# Substitutions in a nanobody against a DprA winged helix domain

The target was a DprA winged helix domain-containing protein from the Terrabacteria group, and the sequence used may be just one domain of it. The site was a mostly helical face, bordered by strands and loops, where hydrophobic side chains lay among acidic ones.

Target sequence: MKLPNKVITYKESLLAKFPIVLAILKDQEIAVDLLYKKMKSKVDDIGEFMEIMDCLYALGKIELDVKKGVIRYVA

Starting nanobody (VHH, 120 residues): QLQLVESGGGLVQAGGSMRLSCAASGTIVRYSMGWHRQAPGKQRELVARILSGLMDYDDSVKGRFTISRDNTKNTVYLQMNSLKVEDTAVYYCAAGPLLRVRNPRGTPYWGQGTQVTVSS

A model of the two together, with the target as the first chain:
């Protein structure tokens, strides 16, 4: 998405954090609690983290492995 | 098919406390569980949600409400303290794994709701 100038909206700020999450998940499957711990310094609060997760799920980029209890990158 | 049944609602005086329970028909460990509420004439709004050990609250209830769950009983709780008249609503339990196999209708599972009425 491109804006008329360098103004960054909340949605674009959220989007900028998707690659950080995906980089972690490309290297490992991880429980949601541990993923949050790794992301804690990168997000404003737990609500933002959960929103990132909802967005990545809706985009089809991540999935929950129910048997292992971990989040996995979807290639 | 996961079924959710809320209980514990009723009438309470402002400043009082109440605990809601949501019993699930199956394991809840893999689900994002939450409580929503709908006041008369208003849209249904998120109150609290829990995913694994992570909890998120609406600003209007932070410090007053606590969500918790007991995976061995497949039950989710909402402890409501320092209740206000504006907390009056039908409270709904919801289950939707953040990352689960998609529901064919694209919606989470919902309970039937329990009425909470806070009188002044």
């Amino acid at each position: 998405m491109k804006l008329p100038n360098k103004v960054i909206t909340y949605k674009e700020s959220l989007l900028a954090k998707f690659p950080i999450v995906l980089a972690i998940l490309k290297d490992q499957e991880i429980a949601v609690d541990l993923l949050y711990k790794k992301m804690k310094s990168k997000v404003d609060d737990i609500g933002e983290f959960m929103e990132i997760m909802d967005c990545l799920y809706a985009l089809g980029k991540i999935e929950l492995d129910v048997k292992k209890g971990v989040i996995r990158y979807v290639a | 098919q996961l079924q959710l049944v809320e209980s514990g609602g009723g009438l309470v005086q402002a400043g009082g406390s109440m605990r809601l329970s949501c019993a699930a028909s199956g394991t809840i460990v893999r689900y994002s569980m939450g409580w929503h509420r709908q006041a008369p004439g208003k849209q249904r709004e998120l109150v609290a949600r829990i995913l694994s050990g992570l909890m998120d609250y609406d600003d209007s209830v932070k410090g007053r409400f606590t969500i918790s769950r007991d995976n061995t009983k497949n039950t989710v709780y909402l402890q409501m303290n320092s209740l206000k008249v504006e907390d009056t609503a039908v409270y709904y339990c919801a289950a939707g794994p953040l990352l689960r196999v998609r529901n064919p209708r694209g919606t989470p599972y919902w309970g039937q709701g329990t009425q909470v009425t806070v009188s002044s």

All structures and binding changes here came from computation, and none was measured. Numbering runs sequentially along each chain, without an antibody scheme.

In the starting model, the binder's CDR2 placed Arg49, Leu51, Leu54 and Asp56 against the target's helices. Arg30 in CDR1 rested on target Val66, and Leu98 in CDR3 on target Met53. Each step was built on the best design so far, called the baseline, and compared with it.

## 1. Tryptophan in place of Arg49

The predicted outcome of tryptophan in place of Arg49 was a loss of binding. This CDR2 arginine had lain against target Met50 and formed a salt bridge with target Asp54, whereas the variant could not be placed reliably. Tryptophan offers hydrophobic surface but no positive charge, so losing the bridge was a likely cause. Arg49 stayed.

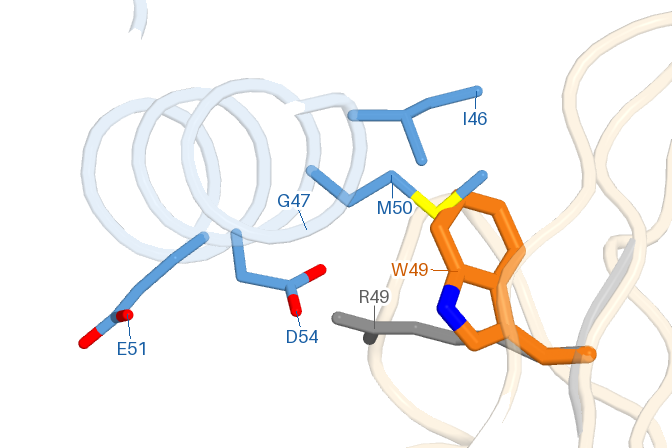
Tryptophan (orange) in place of Arg49 (gray), overlaid on the earlier pose, with target residues including Met50 and Asp54 in blue. Each close-up shows one of several predicted models, with close polar atoms joined by dashes; only those that persist from model to model count as bonds in the text.

## 2. Isoleucine in place of Leu51

With isoleucine in place of Leu51 in CDR2, the modelled interaction was reinforced. Leucine had touched target Val32, while isoleucine reached both Val32 and Met50. The pose also shifted, bringing binder Leu54, Leu98 and Arg100 against target Asp33, Tyr57 and Asp54, respectively. Branching closer to the backbone may have suited this hydrophobic patch better. Ile51 was carried forward.

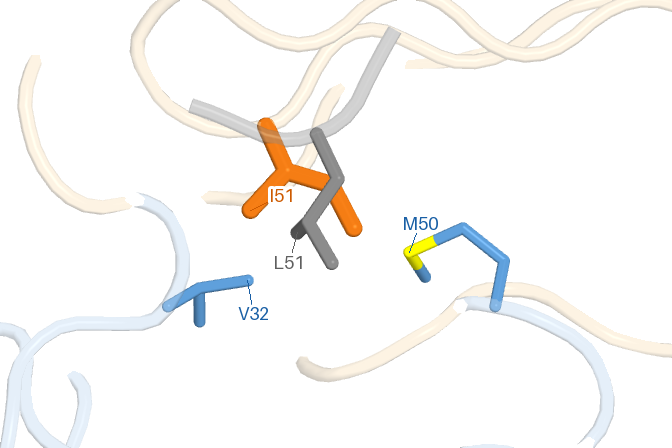
Isoleucine in place of Leu51, beside target Val32 and Met50.

## 3. Substitutions at 49, 52 and 105

Leucine in place of Arg49, asparagine in place of Ser52 and glycine in place of Arg105 were together very harmful to predicted binding. Besides Arg49's salt bridge, the baseline had Ser52 of CDR2 against target Asp33, and Arg105 of CDR3 lying on target Tyr57 and hydrogen bonding to the target backbone at Tyr57 and Ile62. No convincing complex emerged. Removing two positive charges near acidic residues probably hurt, though no single substitution could be blamed. All three were dropped.

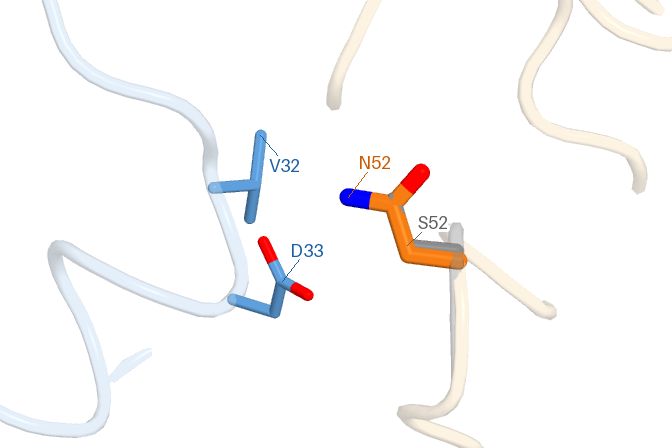
Asparagine in place of Ser52, overlaid on the earlier pose near target Val32 and Asp33.

## 4. Histidine in place of Leu98

Histidine in place of Leu98 compromised predicted affinity. The CDR3 leucine had rested against target Tyr57, and the variant's position on the target was uncertain. A polar, flat imidazole was plausibly a poor replacement for an aliphatic side chain there. Leu98 stayed.

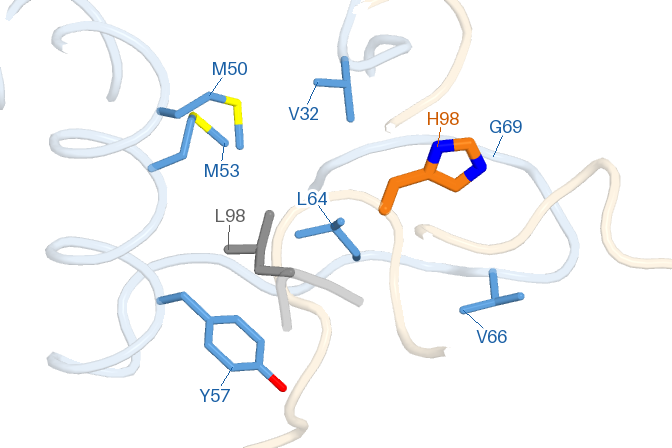
Histidine in place of Leu98, overlaid on the earlier pose near target Met53, Tyr57 and Leu64.

## 5. Lysine in place of Leu98

Benchmarked against the baseline, the variant with lysine in place of Leu98 ranked far lower for predicted binding. Where leucine had met target Tyr57, no trustworthy arrangement remained. Burying a charge among hydrophobic residues is costly, which may explain the size of the loss. The baseline was unchanged.

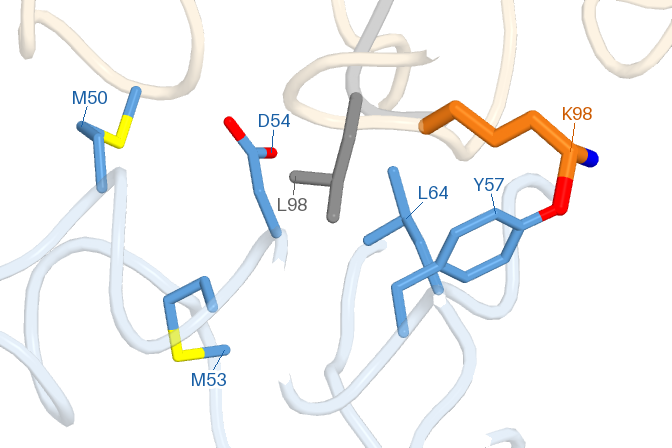
Lysine in place of Leu98, with target Met53, Asp54, Tyr57 and Leu64.

## 6. Arginine in place of Leu54

Once arginine was engineered in place of Leu54, the nanobody was predicted to be a much looser partner. This CDR2 leucine had nestled among target Val32, Asp33, Tyr36 and Ile46, and the variant had no dependable docking geometry. Despite the aspartate, the patch was mostly nonpolar and probably ill suited to a long, charged side chain. Leu54 was retained.

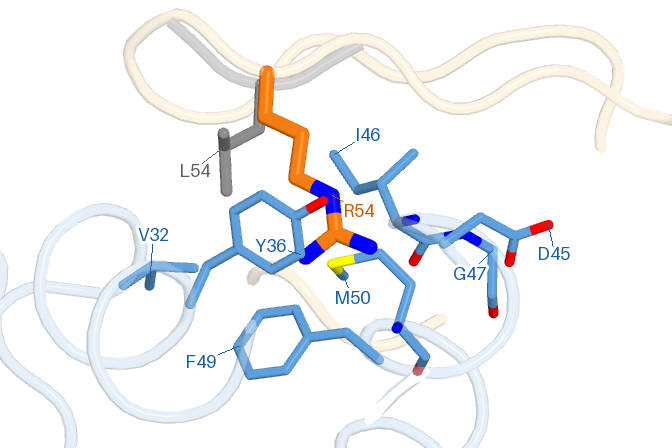
Arginine in place of Leu54, overlaid on the earlier pose among target Val32, Tyr36, Ile46 and Phe49.

## 7. Phenylalanine in place of Arg49

The computed outcome of phenylalanine in place of Arg49 was a large loss of binding. The variant could not be positioned with confidence. An aromatic ring might in principle replace arginine's packing against target Met50, but it cannot form a salt bridge with target Asp54. As with tryptophan, the result pointed to the charge, and Arg49 stayed.

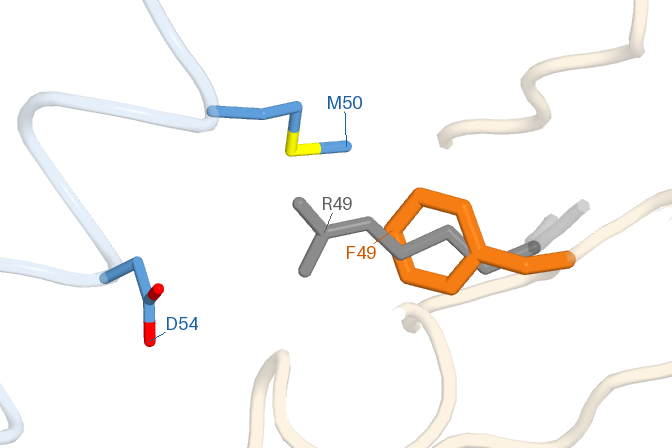
Phenylalanine in place of Arg49, beside target Met50 and Asp54.

## 8. Alanine in place of Pro104

With alanine in place of Pro104, the predicted interaction was strengthened. Neither residue at this CDR3 position touched the target consistently, so the contacts did not explain the gain. Proline restricts the backbone, and removing it may have let the loop settle differently. Ala104 entered the baseline.

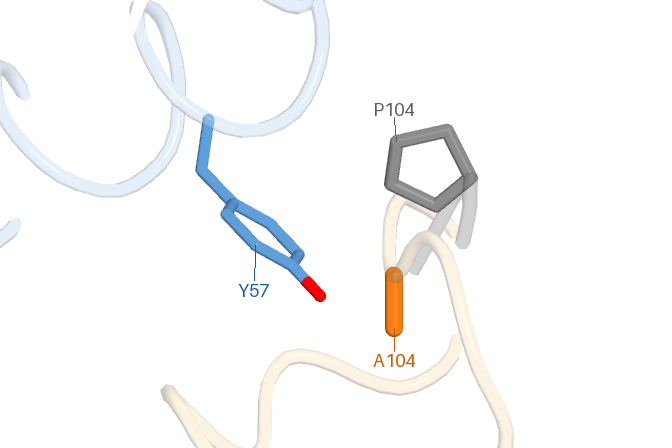
Alanine in place of Pro104 near target Tyr57, with the old binder overlaid on the new pose.

## 9. Substitutions at 30, 51 and 52

For predicted binding, combining methionine in place of Arg30, valine in place of Ile51 and tyrosine in place of Ser52 was severely harmful. Arg30 had lain along target Val66 and Lys67, hydrogen bonding to the backbone of Lys67 and Lys68. Binder Ile51 and Ser52 had touched target Val32 and Asp33, respectively.

The variant gave no reliable complex. Methionine's side chain cannot donate those hydrogen bonds, valine has less reach, and tyrosine might crowd its neighbours, but these effects could not be separated. None was kept.

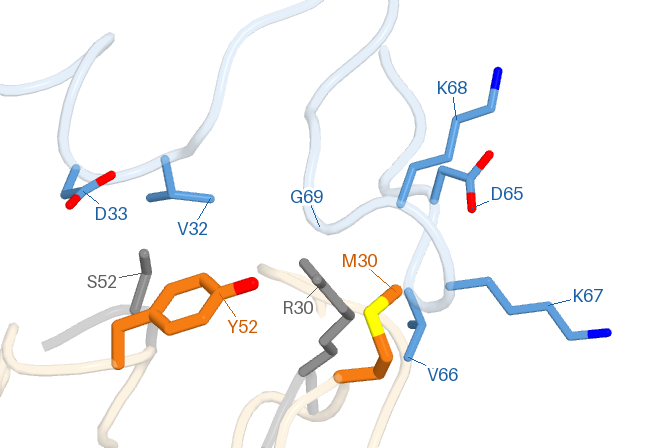
Methionine in place of Arg30 and tyrosine in place of Ser52, overlaid on the earlier pose near target Asp33, Val66, Lys67 and Lys68.

## 10. Threonine in place of Ser32

Threonine in place of Ser32 boosted predicted affinity. Both versions of this CDR1 residue only grazed target Leu64, so the contacts offered no clear reason. The extra methyl group might have steadied the binder locally. Thr32 was carried forward.

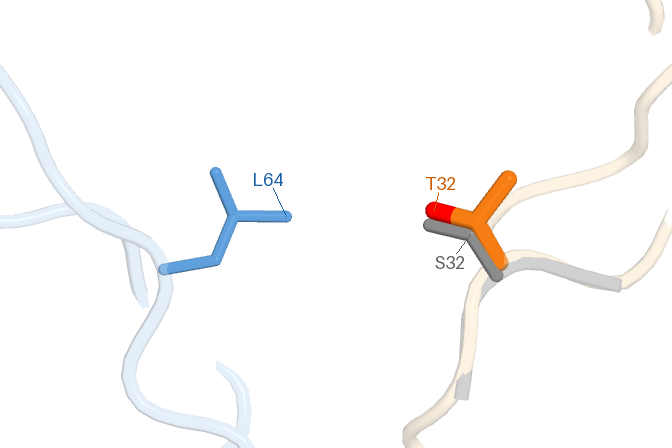
Threonine in place of Ser32, near target Leu64.

## 11. Tryptophan in place of Leu98

Compared with the baseline, tryptophan in place of Leu98 ranked far lower for computed binding. Leucine by then contacted target Met53, Tyr57 and Leu64. Tryptophan kept the first two, lost Leu64, reached target Met50 and Ile71, and hydrogen bonded to target Asp54. Meanwhile, binder Arg49 came off target Met50 and binder Pro97 off target Tyr57. The large ring seemed to make its contacts at its neighbours' expense, and Leu98 stayed.

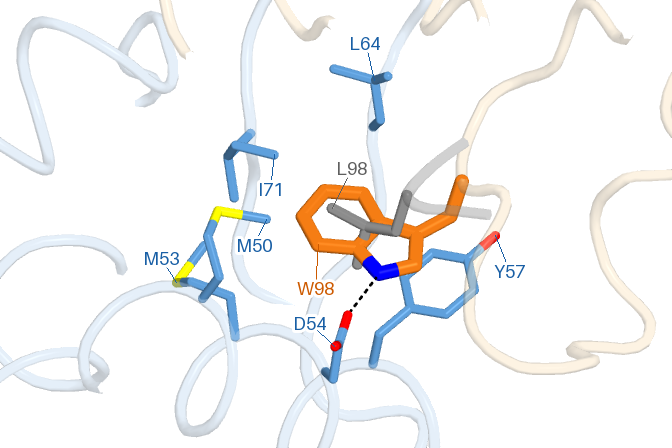
Tryptophan in place of Leu98, among target Met50, Met53, Asp54, Tyr57, Leu64 and Ile71.

## 12. Leucine in place of Ile51

When leucine was put back in place of Ile51, the nanobody was predicted to be an essentially unchanged partner. Leucine kept target Val32 but lost Met50, while binder Ser52 traded its packing against target Asp33 for a hydrogen bond. These changes may have offset each other, and isoleucine's earlier advantage apparently depended on context. The baseline kept Ile51.

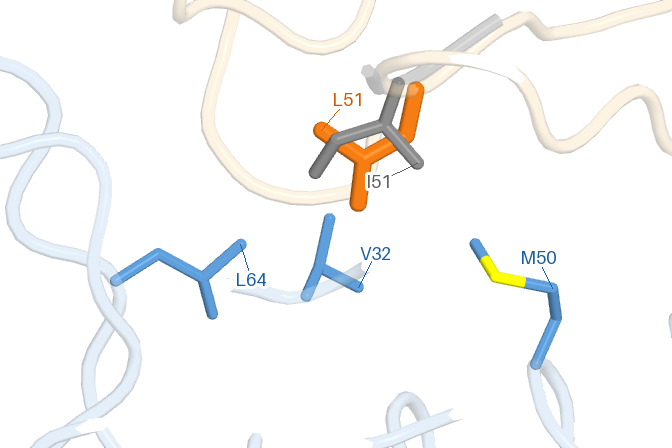
Leucine in place of Ile51, with target Val32, Met50 and Leu64.

## 13. Lysine in place of Leu54

The predicted result of lysine in place of Leu54 was a steep loss of binding. Leucine had sat against target Val32, Tyr36 and Phe49, and the variant found no well-defined placement. Together with the arginine result, this suggested that the hydrophobic patch tolerated positive charge poorly. Leu54 remained.

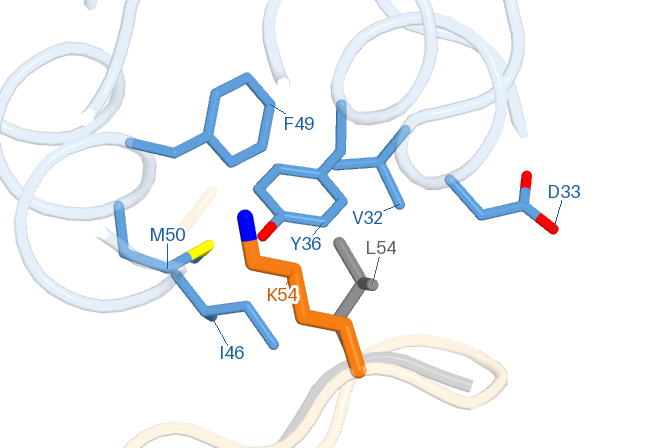
Lysine in place of Leu54, overlaid on the earlier pose among target Val32, Tyr36 and Phe49.

## 14. Isoleucine in place of Asp56

With isoleucine in place of Asp56, the modelled interaction was badly undermined. This CDR2 aspartate had leaned on target Met50, and the variant could not be docked convincingly. That contact did not explain the loss, since isoleucine ordinarily pairs well with methionine. The aspartate may instead have supported the binder's own loop, and it was retained.

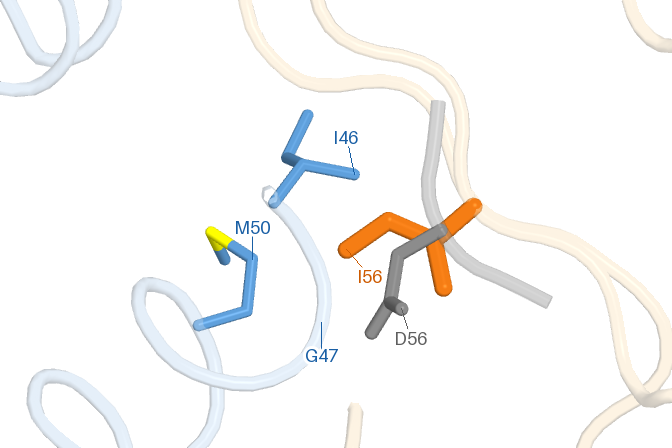
Isoleucine in place of Asp56, near target Ile46, Gly47 and Met50.

## 15. Tryptophan in place of Asp56

For predicted binding, tryptophan in place of Asp56 was very harmful. It preserved the contact with target Met50, and binder Ser52 even gained a hydrogen bond to target Asp33, so the contacts again left the loss unexplained. Both replacements were consistent with a need for a small or acidic residue. Asp56 stayed.

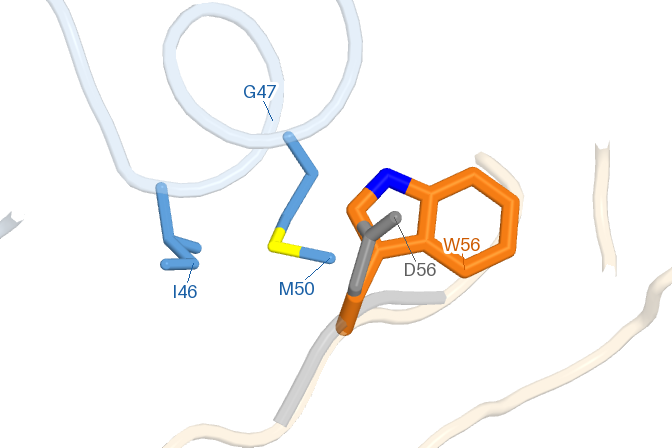
Tryptophan in place of Asp56, near target Ile46, Gly47 and Met50.

## 16. Substitutions at 29, 103 and 104

Serine in place of Val29, glycine in place of Asn103 and proline in place of Ala104 together raised predicted affinity. Position 29 in CDR1 made no lasting contact either way. In CDR3, Asn103 had packed and hydrogen bonded with target Tyr57, whereas glycine merely brushed Tyr57 and Ala58. The restored Pro104 met target Gly60. Binder Arg105 gained a backbone hydrogen bond with target Tyr57, while binder Val101 lost contact with that tyrosine.

A flexible glycine may have let the proline fit differently than before, but no substitution was isolated in this background. All three were carried forward.

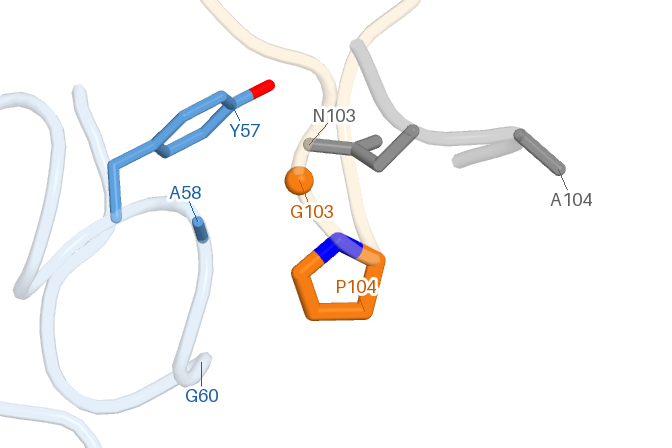
Glycine in place of Asn103 and proline in place of Ala104 near target Tyr57, Ala58 and Gly60, with the old binder overlaid on the new pose.

## 17. Lysine in place of Arg100

Set against the baseline, lysine in place of Arg100 ranked about equally for predicted binding. The CDR3 arginine had packed against target Asp54 and formed a salt bridge with it, while lysine hardly reached it. This bridge seemed dispensable, perhaps because binder Arg49 already paired with the same aspartate. The baseline kept Arg100.

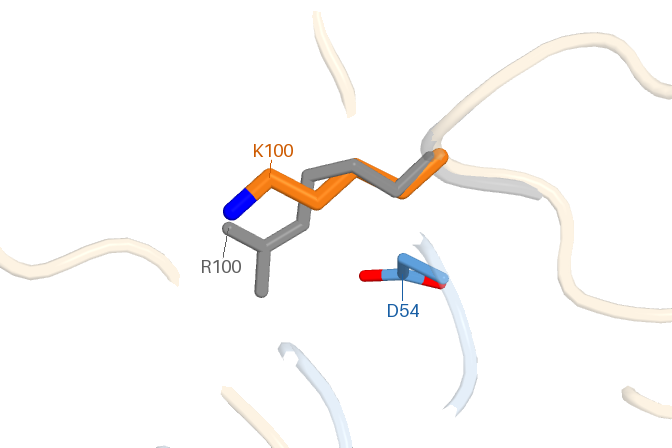
Lysine in place of Arg100, near target Asp54.

## 18. Tyrosine in place of Leu98

With tyrosine engineered in place of Leu98, the nanobody was expected to be a far looser partner. Tyrosine kept the contact with target Tyr57 but gave up Met53 and Leu64. Binder Leu54 also lost target Phe49, and binder Arg105 lost its backbone hydrogen bond with Tyr57. The rigid ring probably fitted this spot poorly and disturbed the wider interface. Leu98 stayed.

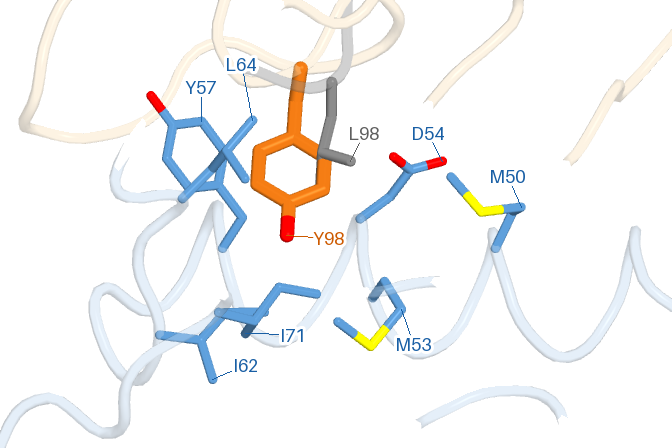
Tyrosine in place of Leu98, among target residues including Met53, Tyr57 and Leu64.

## The final design and what this target wants

The best design was the one from step 16, which ranked far above the start for predicted binding. It carried serine in place of Val29, threonine in place of Ser32, isoleucine in place of Leu51 and glycine in place of Asn103. Position 104 had returned to proline.

Final sequence: QLQLVESGGGLVQAGGSMRLSCAASGTISRYTMGWHRQAPGKQRELVARIISGLMDYDDSVKGRFTISRDNTKNTVYLQMNSLKVEDTAVYYCAAGPLLRVRGPRGTPYWGQGTQVTVSS

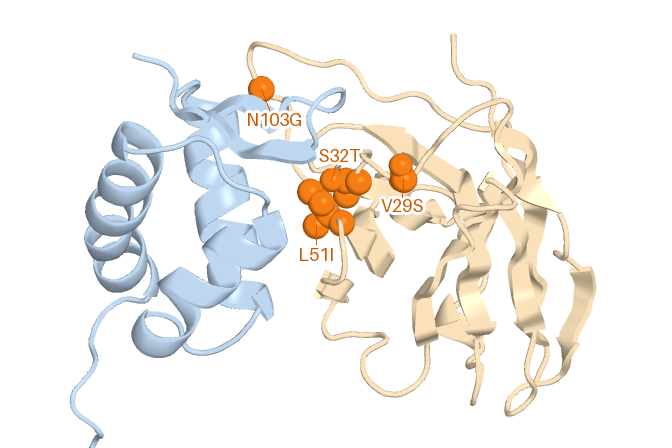
The final complex, with the target pale blue, the binder pale orange and side chains that differ from the start as orange spheres.

The final interface was modelled with confidence, and the predictions favored two medium-sized aliphatic anchors on the binder. Leu54 sat in the patch formed by target Val32, Tyr36, Ile46 and Phe49, and Leu98 against target Met53, Tyr57 and Leu64. They also favored binder Arg49 paired with target Asp54, aspartate at binder position 56, and isoleucine or, depending on context, leucine at 51.

Around this core, binder Arg30 lay along target Val66 to Gly69 and binder Arg105 formed a salt bridge with target Glu63, although neither was tested alone. Binder position 100 accepted arginine or lysine.

The predictions argued against positive charges at either leucine anchor, aromatic rings at binder positions 49 and 98, and bulky hydrophobic residues at 56. They favored leaving that core intact and making modest changes around it, such as threonine at 32 and the combination of Ser29, Gly103 and Pro104.